Client: The target is a putative NAD(P)H nitroreductase from Pseudomonadota.

Target sequence: MTQAVLDLLMRRRSVLAKDLAEPGPNAEQLQTILAAGLRVPDHGRVEPWRIQVLHKAAQASLAKVCRDVFERENAAASSALIEAEHERMQRSPVLLIVSSHPDPQRFEKVPEIEQLLSAGALCQNMLIAAQALGFGAQWVTGWPAYHPEIRTALGHSADTEIVGFVHIGTPPEPPRERPRPDPEVIISEWEGAGGAD

Starting minibinder sequence: MTIRDVLNNARLTAKWADTEDDLAELMSILLEDLREAYPKSKDKKEKAEVIREMAKILKRYEKYEKGRELLKRLEKIAKQ

Backbone model:
């Protein structure tokens, strides 16, 4: 394994979608990002994930749906909040939407959670690939990932889980470092069922 | 915007904002609206309620620098 891969993993940081500028990945670069996303562990080879690519016109179409739903459900919302929701899906040059279409016939051997985790791994691989190509990216969800009208607008069934909205574009200056988790809180060694006294 | 409208929108923002940076940007706008509306309100009970409820929302983010900055702005508004 090359040190370059380790350096990338240790330095990868999300870049806010609103800070991602043109250009986005060209067709060849986008194909590389998508191909990397598809190389994830997939127990039973279920292939539950789907990826939709939204360029600016499609983003604007989805943004209108989000705004219309938000305004209808939040009559007292200020114009600033409504505008923020209108911009949510159209902040970056390229938006990738990752969903999981579960296969219930496979649940006995491949539980739904494993199918969802595979789609999560897909999202993470695309973030890494985008950064390796010199792009910034952000994986977000928010309310549109959980709203049935958004799911329907994207052409999905009620059983579909939207796993993420992945924004990709040209990053600004290197992003600010964020606090990292305390390894002692997160990591432990399991000593066996009898425990150590 | 009334001070009640500001509080209602702060609650919506806290419920729906995607990231802490989005929340901070929107809350900054709402705090400016509050700064303008707060001295104009004559309802002392409502003024105290709005400050208390806004503080509860902003305290959720006090471990972040921008959250602490927003709390300081709220405190400054309350002292007007």
């Amino acid at each position: 394994m090359t040190q370059a891969v380790l350096d990338l993993l240790m330095r990868r940081r999300s870049v806010l979608a609103k800070d991602l500028a043109e250009p986005g990945p060209n067709a060849e670069q986008l194909q590389t990002i998508l191909a990397a996303g598809l190389r994830v562990p997939d127990h039973g080879r279920v292939e539950p994930w789907r990826i939709q690519v939204l360029h600016k016109a499609a983003q604007a179409s989805l943004a209108k749906v989000c705004r219309d739903v938000f305004e209808r459900e939040n009559a007292a919302a200020s114009s600033a909040l409504i505008e923020a929701e209108h911009e949510r899906m159209q902040r970056s040059p390229v938006l990738l939407i990752v969903s999981s279409h579960p296969d219930p016939q496979r649940f006995e051997k491949v539980p739904e959670i494993e199918q969802l985790l595979s789609a999560g791994a897909l999202c993470q691989n695309m973030l890494i690939a985008a950064q390796a190509l010199g792009f910034g990216a952000q994986w977000v969800t928010g309310w549109p990932a959980y709203h049935p009208e958004i799911r329907t607008a994207l052409g999905h069934s009620a059983d579909t889980e939207i796993v993420g909205f992945v924004h990709i574009g040209t990053p600004p200056e290197p992003p600010r470092e964020r606090p990292r988790p305390d390894p002692e809180v997160i990591i432990s060694e399991w000593e066996g069922a009898g425990g150590a006294d | 915007m009334t001070i009640r409208d500001v509080l209602n929108n702060a609650r919506l923002t806290a419920k729906w904002a995607d990231t802490e940076d989005d929340l901070a940007e929107l809350m900054s706008i709402l705090l400016e609206d509050l700064r303008e509306a707060y001295p104009k309100s004559k309802d002392k009970k409502e003024k105290a309620e709005v400050i208390r409820e806004m503080a509860k929302i902003l305290k959720r983010y006090e471990k972040y620098e921008k959250g602490r900055e927003l709390l300081k702005r709220l405190e400054k508004i309350a002292k007007q």

Consultant: Every structure and binding outcome here comes from computation rather than experiment.

Client: Do the binder replacements Asn9Leu, Trp16Tyr and Met54Phe cost us any binding?

Consultant: No, predicted binding rises sharply, making this the running best. In helix 1, Leu9 trades hydrogen bonds to target Ala76 and Ser78 for a seat against Asn74, Ala77 and Leu81, a largely nonpolar patch that plausibly suits leucine. Tyr16 meets target Gly142, Trp143 and Tyr146, whereas tryptophan met Phe70, Trp143 and Arg88. The pose shifts, and binder Asp18 gains hydrogen bonds to target Thr141. Position 54 makes no lasting target contact. No replacement can take sole credit.

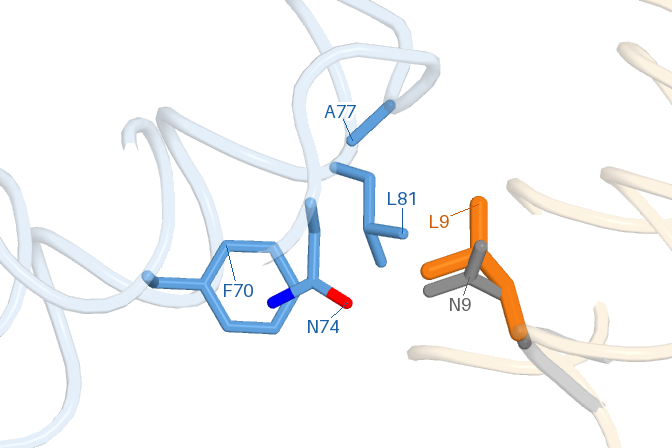
Asn9Leu near target Phe70, Asn74, Ala77 and Leu81 (blue), with the old side chain gray, the new orange, and the old binder overlaid on the new pose. The close-ups each come from a single predicted structure, whose polar contacts are dashed; only those that persist from model to model count as bonds in the text.

Client: Should I expect Leu9Ile, Asp21Glu and Glu25Trp to boost binding?

Consultant: No, expect a decline. Ile9 keeps leucine's partners, but in helix 2, position 21 loses its salt bridges to target Arg176 and Arg178, and position 25 its bridge to target Arg91. Lost charge pairing is a likely cause.

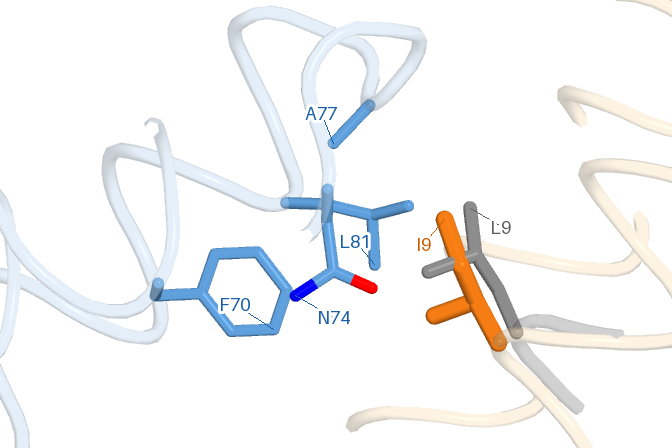
Leu9Ile beside target Asn74, Ala77 and Leu81.

Client: True or false: Met1Pro, Tyr16Trp and Asp22Glu would cost some binding.

Consultant: False; modelled binding improves, and this becomes the running best. Pro1 touches target Ala76 where methionine touched Ala77. Trp16 keeps tyrosine's partners, and Glu22 preserves the salt bridge to target Arg88. Such similar contacts leave the gain unexplained.

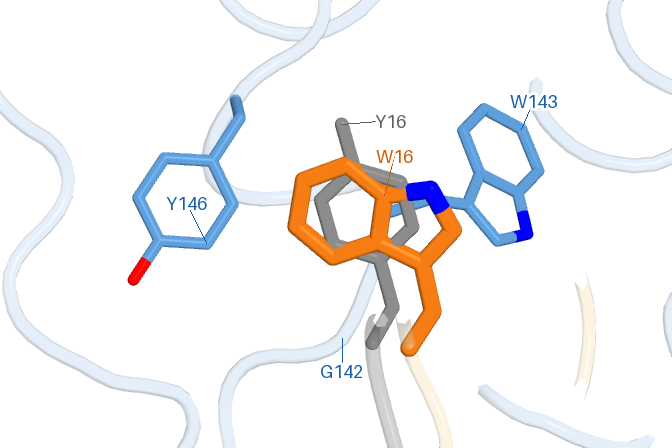
Tyr16Trp beside target Gly142, Trp143 and Tyr146.

Client: Frankly, are Asp21Asn, Glu22Arg and Ile29Tyr bad news?

Consultant: Yes, predicted binding suffers badly. Asn21 loses the bridge to target Arg178. Arg22 pairs with target Glu85 but sits near Arg88 and Arg91, which probably repel it. Tyr29 exchanges target Leu81 for Ala84, and binder Asp18 loses its hydrogen bonds to target Thr141.

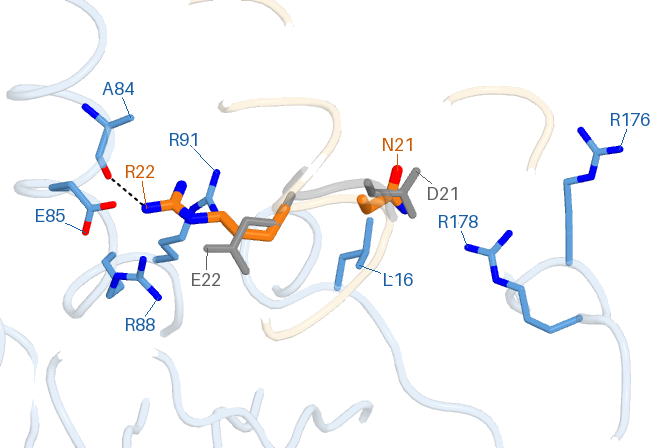
Glu22Arg and Asp21Asn with target Glu85, Arg88, Arg91 and Arg178.

Client: Evaluate Pro1Tyr, Asp5Tyr and Asp18Val: better, worse or equivalent?

Consultant: Far worse, by prediction. Both tyrosines retain contact with target Ala76. In the loop after helix 1, Val18 still rests against target Val140 and Thr141, but aspartate's hydrogen bonds to Thr141 and the Gly142 backbone vanish. That site seems to want a hydrogen-bond acceptor.

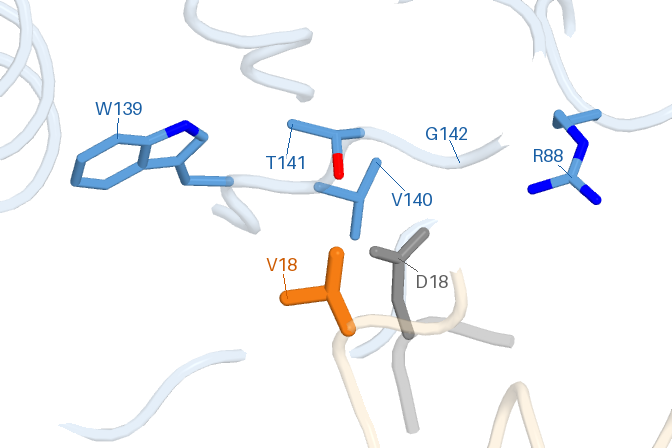
Asp18Val beside target Val140, Thr141 and Gly142.

Client: Do Leu9Asn, Leu12Val and Glu22Asp cost us anything?

Consultant: Yes, computed binding falls. Asn9 retains only target Leu81, and Val12, like leucine, is peripheral. Asp22 bridges to target Arg91 as well as Arg88, so reduced nonpolar contact at position 9 is the likelier explanation.

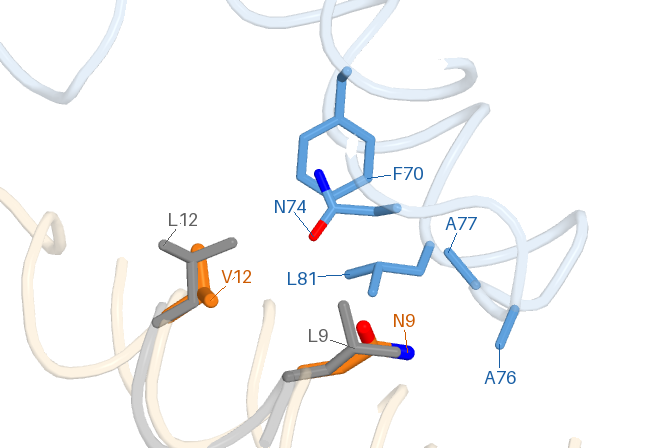
Leu9Asn and Leu12Val near target Phe70, Asn74 and Leu81.

Client: Should I expect a boost from Asp5Asn, Asp21Ser and Leu30Ile?

Consultant: No, expect a steep decline. Asn5 stays against target Ala76, and Ile30 makes fuller contact with target Leu81. Neutral Ser21 still touches target Leu16 but forfeits the Arg178 salt bridge, which may be the main cost.

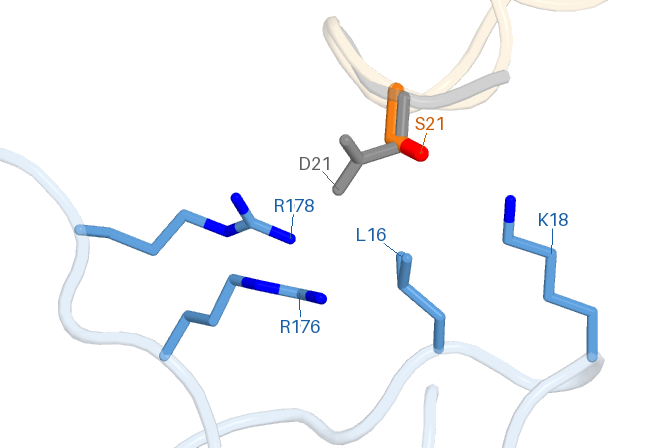
Asp21Ser near target Leu16, Arg176 and Arg178.

Client: True or false: Pro1Met, Trp16Glu and Asp18Ser would weaken binding.

Consultant: True, predicted binding drops. Met1 meets target Ala77 and Ser78 instead of Ala76. Glu16, lacking a broad ring, keeps only target Trp143. Ser18 still bonds to the target's Thr141 backbone but loses aspartate's other hydrogen bonds. Both losses could contribute.

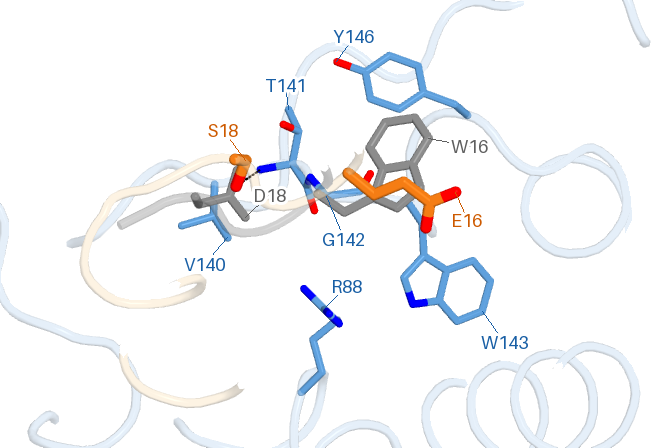
Asp18Ser and Trp16Glu with target Thr141, Gly142, Trp143 and Tyr146.

Client: Plainly, are Pro1Tyr, Trp16Val and Leu26Tyr bad news?

Consultant: Yes, the prediction is far worse, with no reliable placement to read contacts from. Valine removes the ring that lay against target Trp143, and tyrosine adds bulk where binder Leu26 only grazed the target, but blaming either is conjecture.

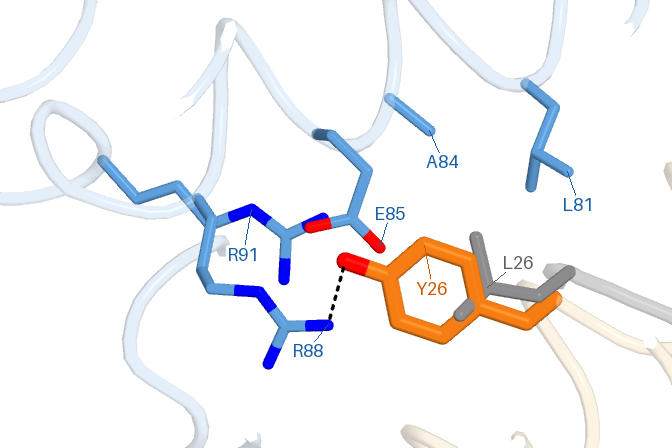
Leu26Tyr with target Leu81, Ala84, Glu85 and Arg88.

Client: Evaluate Trp16Phe, Asp18Leu and Glu22Tyr: better, worse or equivalent?

Consultant: A worse binder, as modelled. Phe16 keeps tryptophan's partners and adds a backbone hydrogen bond to target Gly142. However, Leu18 touches target Trp139 and Val140 without hydrogen bonding, and Tyr22 swaps the salt bridge to target Arg88 for a hydrogen bond and packing. Losing the acids probably outweighs the additions.

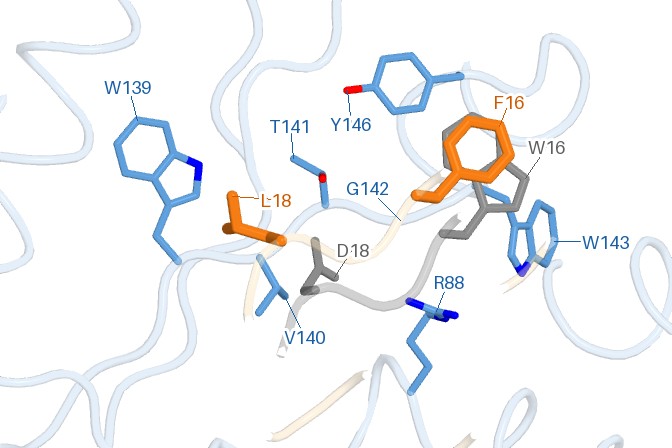
Trp16Phe and Asp18Leu near target Trp139, Val140, Gly142 and Trp143.

Client: Do Trp16Tyr, Leu23Phe and Arg52Lys cost any binding?

Consultant: No, predicted binding roughly holds, and the running best stays. Tyr16 covers the same target residues as tryptophan, suggesting either ring serves. Positions 23 and 52 have no persistent target contact before or after.

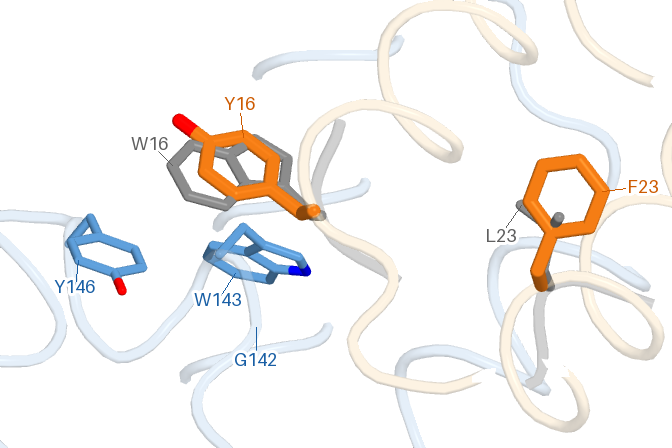
Trp16Tyr and Leu23Phe, with target Gly142, Trp143 and Tyr146.

Client: Should I expect Asp5Pro, Asp18Arg and Leu26Val to help?

Consultant: No, expect a large decline. Arg18 stays against target Val140 and Thr141 but loses aspartate's hydrogen bonds. Pro5 still meets target Ala76, though proline may disturb helix 1, and Val26 remains marginal.

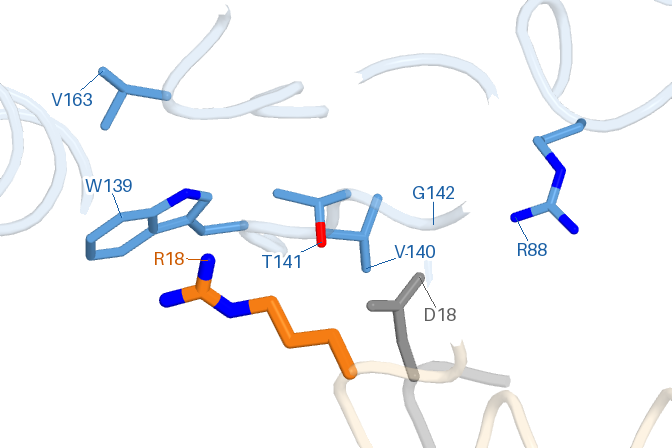
Asp18Arg near target Arg88, Val140 and Thr141.

Client: True or false: Asp5Leu, Leu12Met and Asp18Pro would cost binding.

Consultant: True, much of the predicted binding is lost. Leu5 keeps target Ala76, and Met12 merely brushes target Asn74. Pro18 occupies aspartate's place without its hydrogen bonds, again suggesting that filling the space is insufficient.

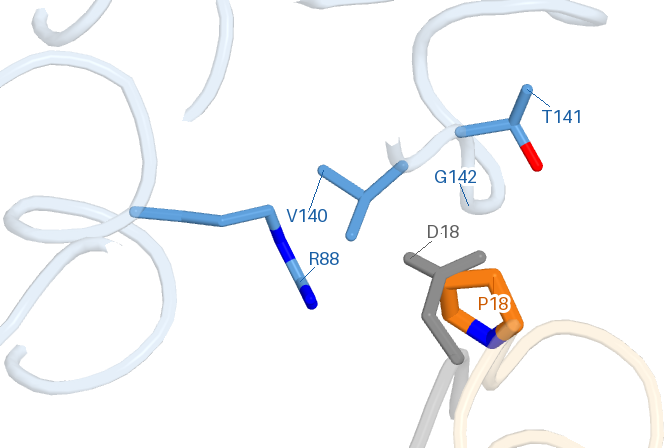
Asp18Pro beside target Val140, Thr141 and Gly142.

Client: Honestly, are Leu9Gln, Asp18Asn and Asp33Pro bad news?

Consultant: Yes, modelled binding suffers greatly, and the pose is too uncertain to interpret. Possible causes include a polar residue at 9, lost charge at 18, and proline in helix 2, where Asp33 hydrogen-bonded to target Ser78.

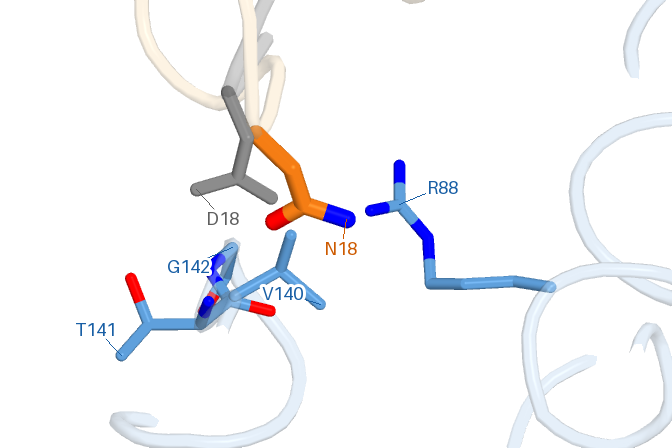
Asp18Asn with target Arg88, Thr141 and Gly142.

Client: Evaluate Asp18Gln, Asp21Leu and Glu22Ile: better, worse or equivalent?

Consultant: Far worse in the prediction, with no trustworthy bound arrangement. This round removes the acids that engaged target Thr141, Arg178 and Arg88, which plausibly leaves the binder poorly anchored.

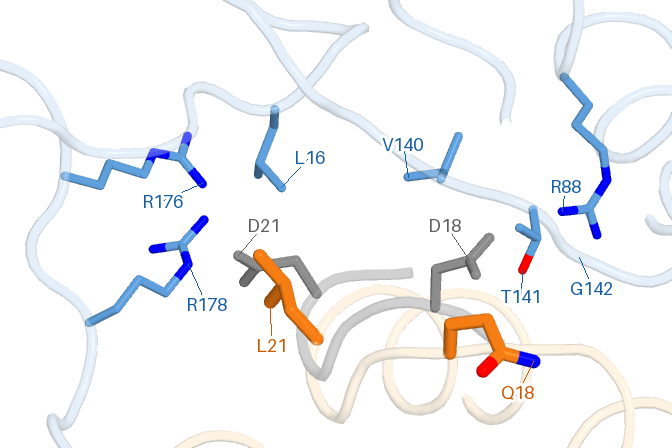
Asp18Gln and Asp21Leu, overlaid on the earlier pose, near target Leu16, Thr141 and Arg178.

Client: Do Thr19Ile, Leu26Lys and Ile29Leu cost us anything?

Consultant: Yes, computed binding falls steeply. In the loop, Ile19 gains contact with target Leu16, Gln138 and Val140, but Leu29 loses target Leu81. Lys26 pairs with target Glu85 while approaching Arg88, so repulsion may contribute.

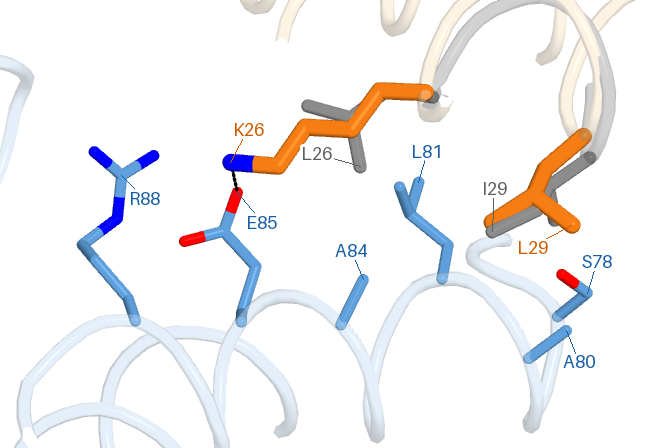
Leu26Lys and Ile29Leu near target Ala80, Leu81, Glu85 and Arg88.

Client: Should I expect a boost from Leu12Gln, Thr19Ile and Ile29Ala?

Consultant: No, expect a large drop, with no dependable pose. Alanine may be too small to cover target Ala80 and Leu81 as Ile29 did. Binder positions 12 and 19 made only glancing contacts, but cannot be ruled out.

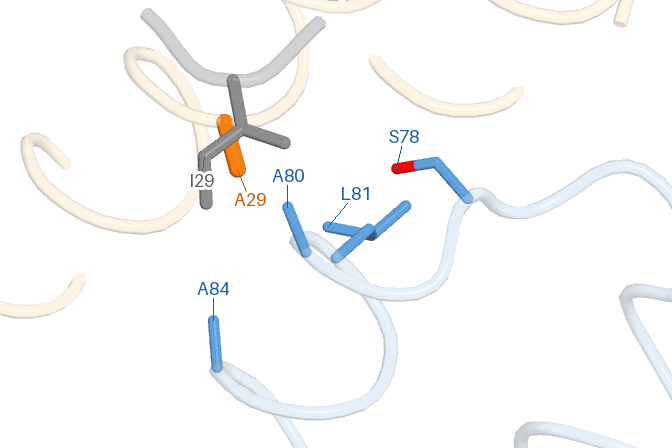
Ile29Ala with target Ala80, Leu81 and Ala84.

Client: True or false: Leu9Val, Asp18Ile and Glu22Tyr would cost binding.

Consultant: True, the predicted loss is large. Val9 reaches target Ala76 and Ala77 but loses Asn74 and Leu81. Ile18 makes no hydrogen bonds, and Tyr22 replaces its salt bridge with hydrogen bonds to target Glu85 and Arg88. Added contact from binder Leu26 and Leu30 to target Leu81 apparently cannot compensate.

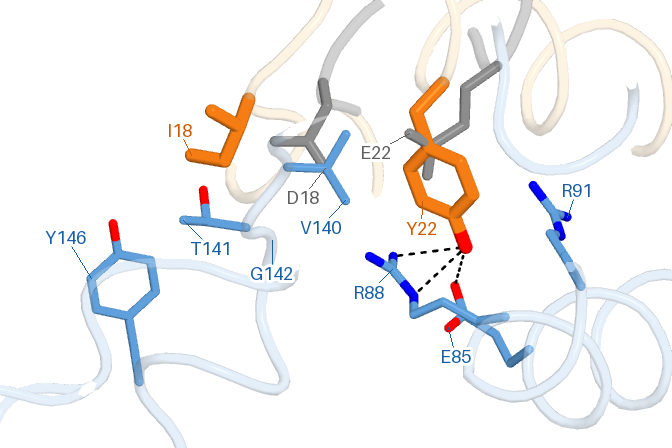
Asp18Ile and Glu22Tyr near target Glu85, Arg88 and Thr141.

Client: Which design is best overall?

Consultant: The one from round three, predicted to bind far better than the start. It carries Met1Pro, Asn9Leu, Asp22Glu and Met54Phe, with Trp16 restored.

Final sequence: PTIRDVLNLARLTAKWADTEDELAELMSILLEDLREAYPKSKDKKEKAEVIREFAKILKRYEKYEKGRELLKRLEKIAKQ

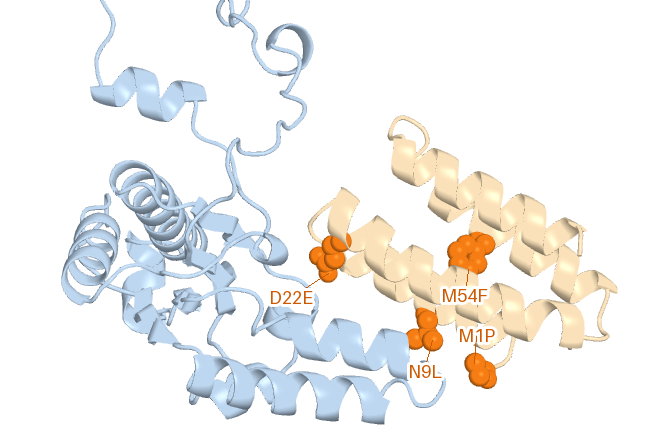
The final complex, with the target pale blue, the binder pale orange, and side chains differing from the start as orange spheres.

Client: What does this target want from a binder?

Consultant: The replacements come in groups, so individual roles are inferred. The predictions favor leucine at 9 against target Asn74, Ala77 and Leu81, isoleucine at 29 against target Ala80 and Leu81, and an aromatic ring at 16 against target Gly142, Trp143 and Tyr146. They favor aspartate at 18, hydrogen-bonded to target Thr141 and Gly142; every variant replacing it fares worse. They also favor Asp21, Glu22 and Glu25 on the binder, paired respectively with target Arg178, Arg88 and Arg91.

They disfavor removing those acids, placing positive charge at 22 or 26 near target Arg88, and putting small or polar side chains in place of Leu9, Trp16 or Ile29, although tyrosine at 16 appears tolerated.